Designing a nanobody against TonB

The target is the energy transducer TonB from Hymenobacter, possibly a single domain of it: MPVYKDGGGEGLMRFIAANTRYPAGHHESGKVFISFVITETGKVTAVYLQRGLGKPFDEEAVRVVKLLGDFTPYVERGIPSKISYTVPVFFPPKRK

The starting nanobody, numbered sequentially along its chain, is: EVQLVESGGGLVQAGGSLRLSCVASGITVSEHIMAWYRQPPGNERDWVATIFDDDTLYADSVKGRFTVSRDNAKNTLYLQMNSLEPEDTATYYCWDQFRKIWGQGTLVTVSS

Co-folded model of the target and the binder:
Amino acid sequence: MPVYKDGGGEGLMRFIAANTRYPAGHHESGKVFISFVITETGKVTAVYLQRGLGKPFDEEAVRVVKLLGDFTPYVERGIPSKISYTVPVFFPPKRK
Amino acid sequence: EVQLVESGGGLVQAGGSLRLSCVASGITVSEHIMAWYRQPPGNERDWVATIFDDDTLYADSVKGRFTVSRDNAKNTLYLQMNSLEPEDTATYYCWDQFRKIWGQGTLVTVSS
């Protein structure tokens, strides 16, 4: 099962919130959903916008997801395998 | 202990419908990122749908045909599958992204 190395699922959400910057001059609230692939070796690749709020929120969400560190690889029947993930990026970032 | 138990799979003719259920214990499904994945015979597991808060997301291959939903009082996730096609044949899994837990899966077979 793929797990974000720095604190698992909760660590993943904390990292995203801590690194998300709210664009100056905006007041919108919402979520941007970003999809990506975790490789056989736990690397994050193929980052793309699944559902957005519009520029500049979409660009910031992609940037933050590209900062993610390694995951533990997803293992199926003893073999490391690729798997896709989808995460929300909050605007404004959730502090807690 | 966290458990996810899928049910509702079976044999259905093309064009038919099924509703899958995923009953959760040890978590509150409304507080987690929950998803459905499917694994066609001899293939890798593919993402189908995600639900988080009031947001739902779908793979292109199922948009307009499948609906993910949740009943918070029953702590249960649903996947309503309409207009089923033979390529929808797979074992369907419920997934808790936060806990990294799969259910055991429920088999859906769509015959032509």

Every structure and binding outcome here comes from prediction, and none has been measured.

1. Does L to F at position 57 send predicted binding up, down, or leave it flat? Down, by a lot. In the starting design, which is the first baseline, L57 of CDR2 rests against the target's F33 and R51. With phenylalanine there, the complex cannot be placed reliably. The rigid ring may not fit where a branched leucine does.

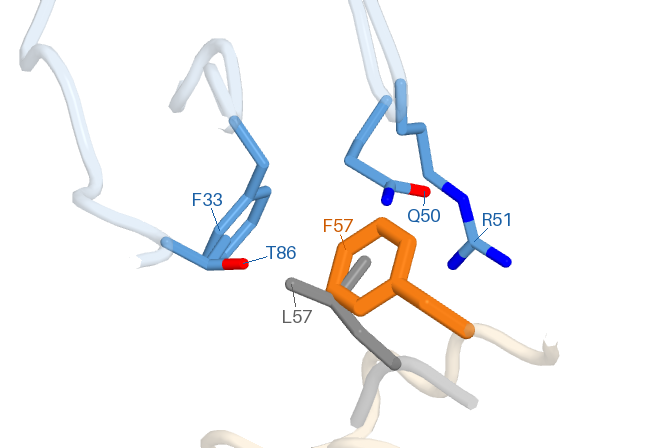
L to F at position 57 near target F33, Q50, R51 and T86, with the old side chain gray, the new one orange and target residues blue. These views use one predicted model apiece and draw its polar contacts as dashes; some don't hold up in repeat predictions, and the text doesn't count them.

2. Do D to G at position 53 and F to R at position 98 together strengthen or weaken the modelled complex? They weaken it. In the baseline, D53 of CDR2 grazes target K31, and F98 of CDR3 grazes target G9 and M13. The variant has no dependable binding geometry. Removing an acid near a lysine could be costly, but so could the added arginine, and this step cannot separate them.

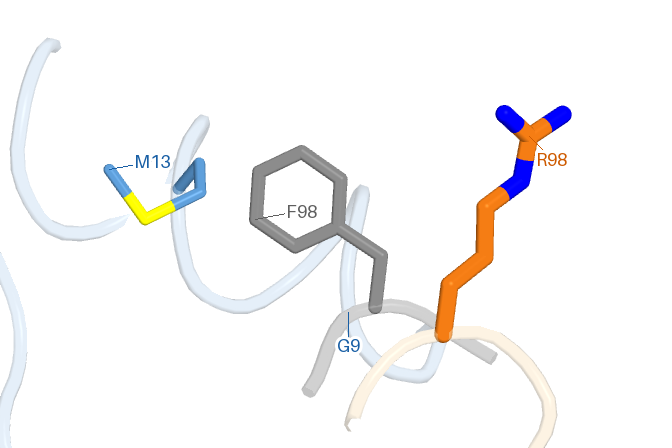
F to R at position 98, with target G9 and M13.

3. Would L to W at position 57 be worth keeping? No, predicted binding declines sharply. Leucine's fit against target F33 and R51 again gives way to an uncertain complex. Two aromatic replacements have now fared badly, suggesting that this spot has limited room.

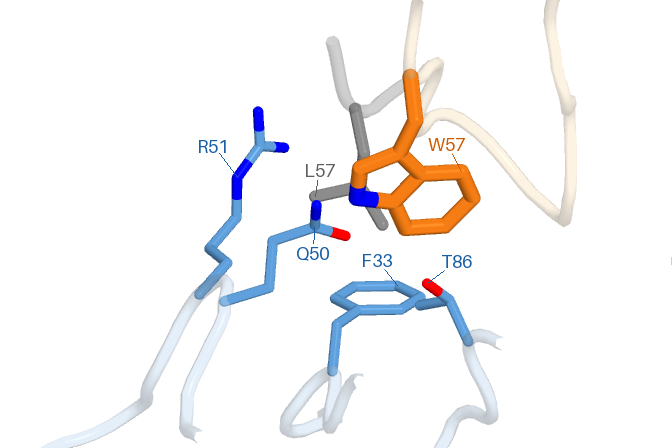
L to W at position 57, with target F33, Q50, R51 and T86.

4. With F to I at position 98, would predicted binding suffer? No, it would hold steady. Phenylalanine only brushes target G9 and M13, and isoleucine brushes those and E10 just as lightly. The ring seems to contribute little, and the baseline stays as it is.

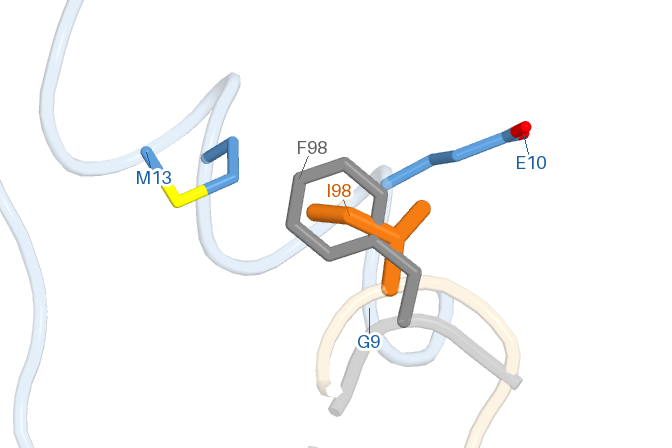
F to I at position 98, with target G9, E10 and M13.

5. Would D to N at position 55 improve on the baseline? No, it is a large predicted setback. D55 in CDR2 lies against target K31, F33 and R51, forming salt bridges with both basic residues. Asparagine has nearly the same shape but no charge, and the model no longer settles on a binding arrangement. The negative charge is probably what counts.

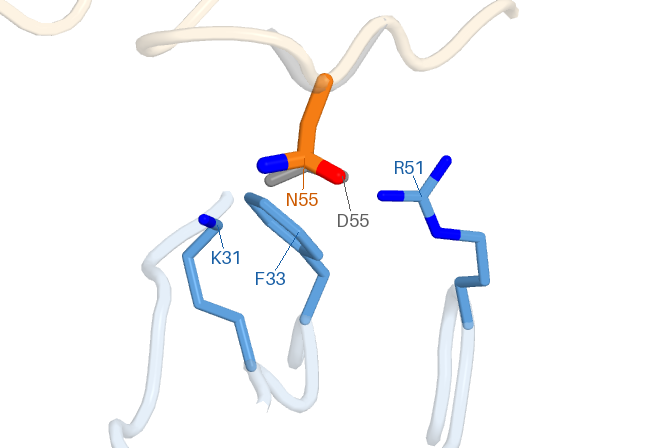
D to N at position 55, laid onto the earlier design's pose, with target K31, F33 and R51.

6. Is predicted binding up, down, or flat with T to G at position 50? Down. T50 in CDR2 makes only glancing contact with target T86, yet the glycine variant cannot be docked with confidence. So light a contact hardly explains the loss; threonine may help hold the nanobody's own strand in shape.

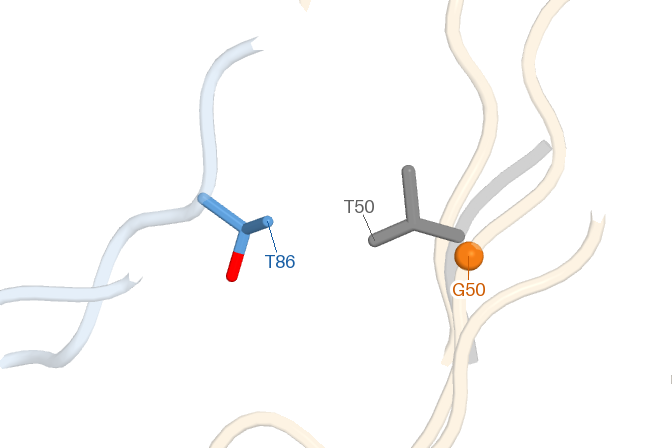
T to G at position 50, with target T86.

7. Does D to S at position 55 strengthen or weaken the modelled complex? It weakens it greatly. Serine can form hydrogen bonds but cannot replace the salt bridges to target K31 and R51, and the binding mode becomes unclear. Like asparagine, it points to a need for charge here.

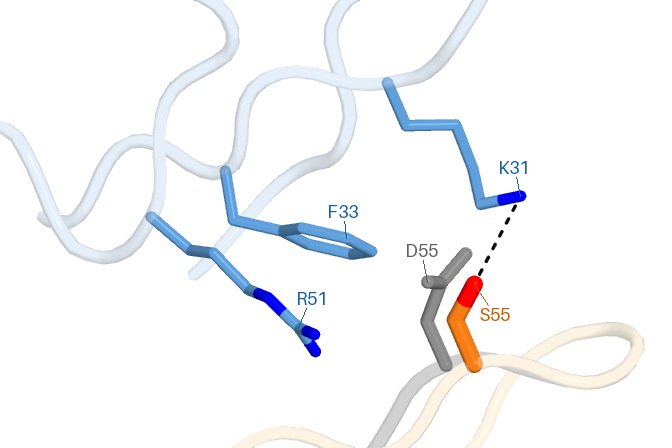
D to S at position 55, with target K31, F33 and R51.

8. Would I to M at position 33 and F to Y at position 98 be worth adopting together? Yes, predicted binding improves, and the pair enters the baseline. I33 in CDR1 only skims target M13, T86 and P88, whereas methionine packs against target F33, T86 and P88. Y98 makes no lasting contact, giving up phenylalanine's light touch on target G9 and M13. Nearby, the nanobody's F52 gains packing on target F33, while its D55 loses packing on target K31. Methionine's flexible reach is a plausible cause of the gain, though neither substitution is tested alone.

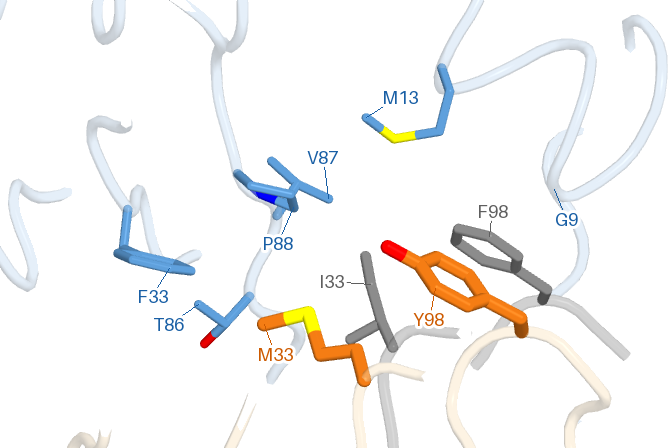
I to M at position 33 and F to Y at position 98, with target G9, M13, F33, T86, V87 and P88.

9. With M to H at position 33, would predicted binding suffer? Yes, severely. Methionine lies across target F33, T86 and P88, while histidine leaves no trustworthy model of the complex. A stiff, polar ring probably suits this largely nonpolar patch poorly.

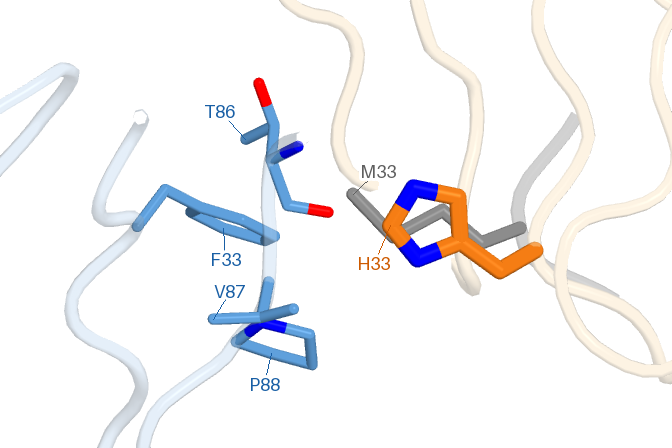
M to H at position 33, with target F33, T86, V87 and P88.

10. Would D to M at position 53 with Y to Q at position 58 improve on the baseline? No, the prediction is a major setback. In this baseline D53 forms a salt bridge with target K31, while Y58, also in CDR2, just reaches target Q50. The variant's placement is unresolved. The lost salt bridge is a natural suspect, but both steps that remove D53 also change something else.

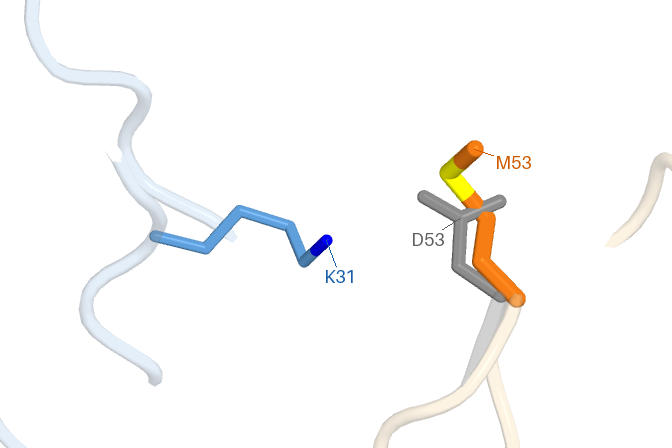
D to M at position 53, laid onto the earlier design's pose, with target K31.

11. Does W to L at position 95 send predicted binding up, down, or leave it flat? Up, by a lot, and L95 joins the baseline. This CDR3 tryptophan presses against target M1 and Y85, and leucine keeps only M1. In the nanobody's framework, however, E44 gains packing on target S81, and R45 on target Y74. The smaller side chain may let the framework settle closer to the target.

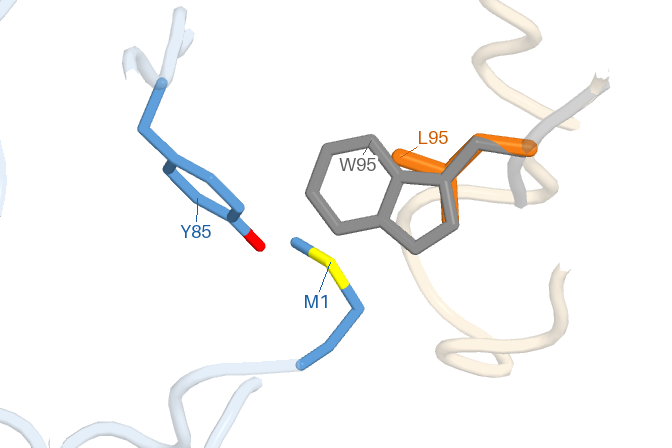
W to L at position 95, with target M1 and Y85.

12. Does T to Y at position 56 strengthen or weaken the modelled complex? It does neither, so threonine stays. Either residue at this CDR2 position hydrogen bonds to target R51 through its backbone, which likely explains why the side chain matters so little.

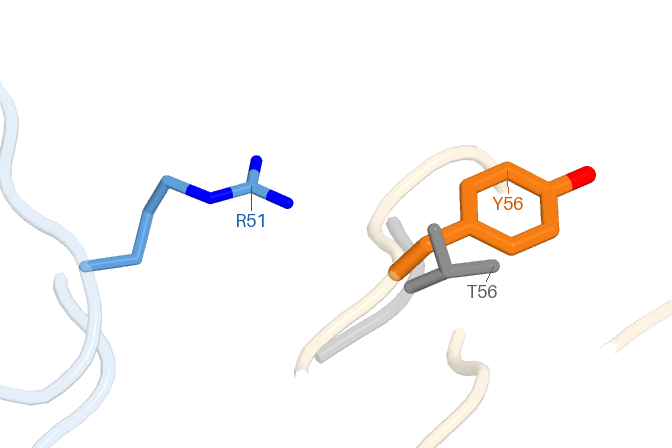
T to Y at position 56, with target R51.

13. Would F to I at position 52 be worth keeping? No, predicted binding declines. F52 in CDR2 spans target K31, F33, P88 and F90, but isoleucine reaches only K31 and F33. The nanobody's M33 also loses its packing on target F33. A broad ring seems necessary to cover this patch and may support its neighbor too.

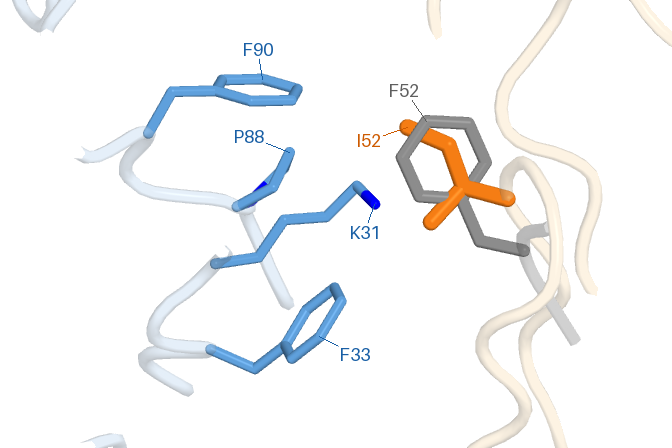
F to I at position 52, with target K31, F33, P88 and F90.

14. With Y to N at position 98, would predicted binding suffer? No, it would actually improve, and N98 is carried into the baseline. Tyrosine now touches target P88 only faintly, and asparagine makes no persistent contact. The contacts do not explain the gain, though a small polar residue may suit a loop position with so little to pack against.

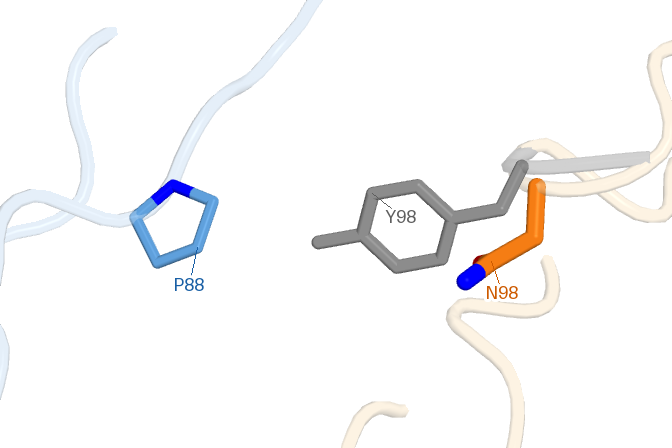
Y to N at position 98, with target P88.

15. Would M to V at position 33 with Q to E at position 97 improve on the baseline? No, predicted binding falls steeply. M33 covers target F33, T86 and P88, while Q97 in CDR3 leans on target Y85 and hydrogen bonds to the backbone of T86. The variant finds no convincing fit. Valine may be too short, and glutamate lacks glutamine's side-chain hydrogen bond donor, so either or both could be responsible.

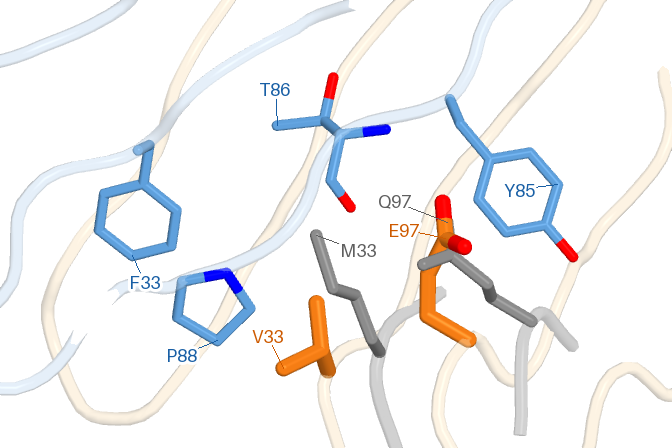
M to V at position 33 and Q to E at position 97, with target F33, Y85, T86 and P88.

16. Is predicted binding up, down, or flat with K to M at position 100? Far down. K100 in CDR3 lies along target M1 and V3, while methionine keeps M1 and trades V3 for Y85. That exchange does not readily explain so large a drop, and the lost positive charge may matter, although no salt bridge is seen.

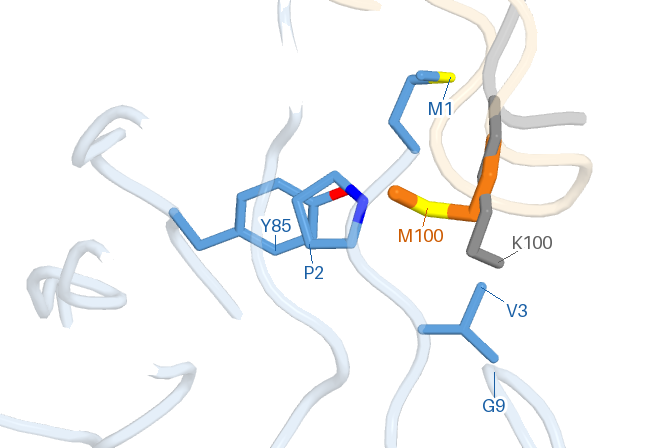
K to M at position 100, with target M1, P2, V3, G9 and Y85.

The best design is the baseline from step 14, with I to M at position 33, W to L at position 95 and F to N at position 98. It has a confidently modelled interface and is predicted to bind far better than the start. Its sequence is: EVQLVESGGGLVQAGGSLRLSCVASGITVSEHMMAWYRQPPGNERDWVATIFDDDTLYADSVKGRFTVSRDNAKNTLYLQMNSLEPEDTATYYCLDQNRKIWGQGTLVTVSS

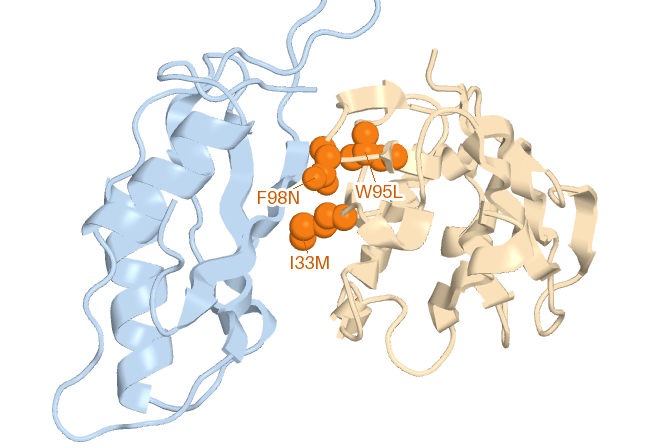
The whole final complex, with the target pale blue, the nanobody pale orange and the side chains that differ from the start as orange spheres.

Against this target, the predictions favor negative charge facing its K31 and R51. The nanobody's D55 is the clearest case, with D53 probably helping. On the target's neighboring patch of F33, P88 and F90, they favor close nonpolar packing: an aromatic ring at nanobody position 52, a flexible methionine at 33 and, against target F33 and R51, leucine at 57.

In CDR3 the predictions favor leucine over tryptophan at 95, lysine at 100 and a small polar residue at 98, with Q97 retained for its hydrogen bond to target T86. The framework's Y37, R45, W47 and W102 also carry the modelled interface, though no step tests them. Position 56 binds through its backbone and accepts threonine or tyrosine. The predictions argue against a neutral residue at 55, aromatics at 57, histidine at 33, isoleucine at 52, glycine at 50 and methionine at 100.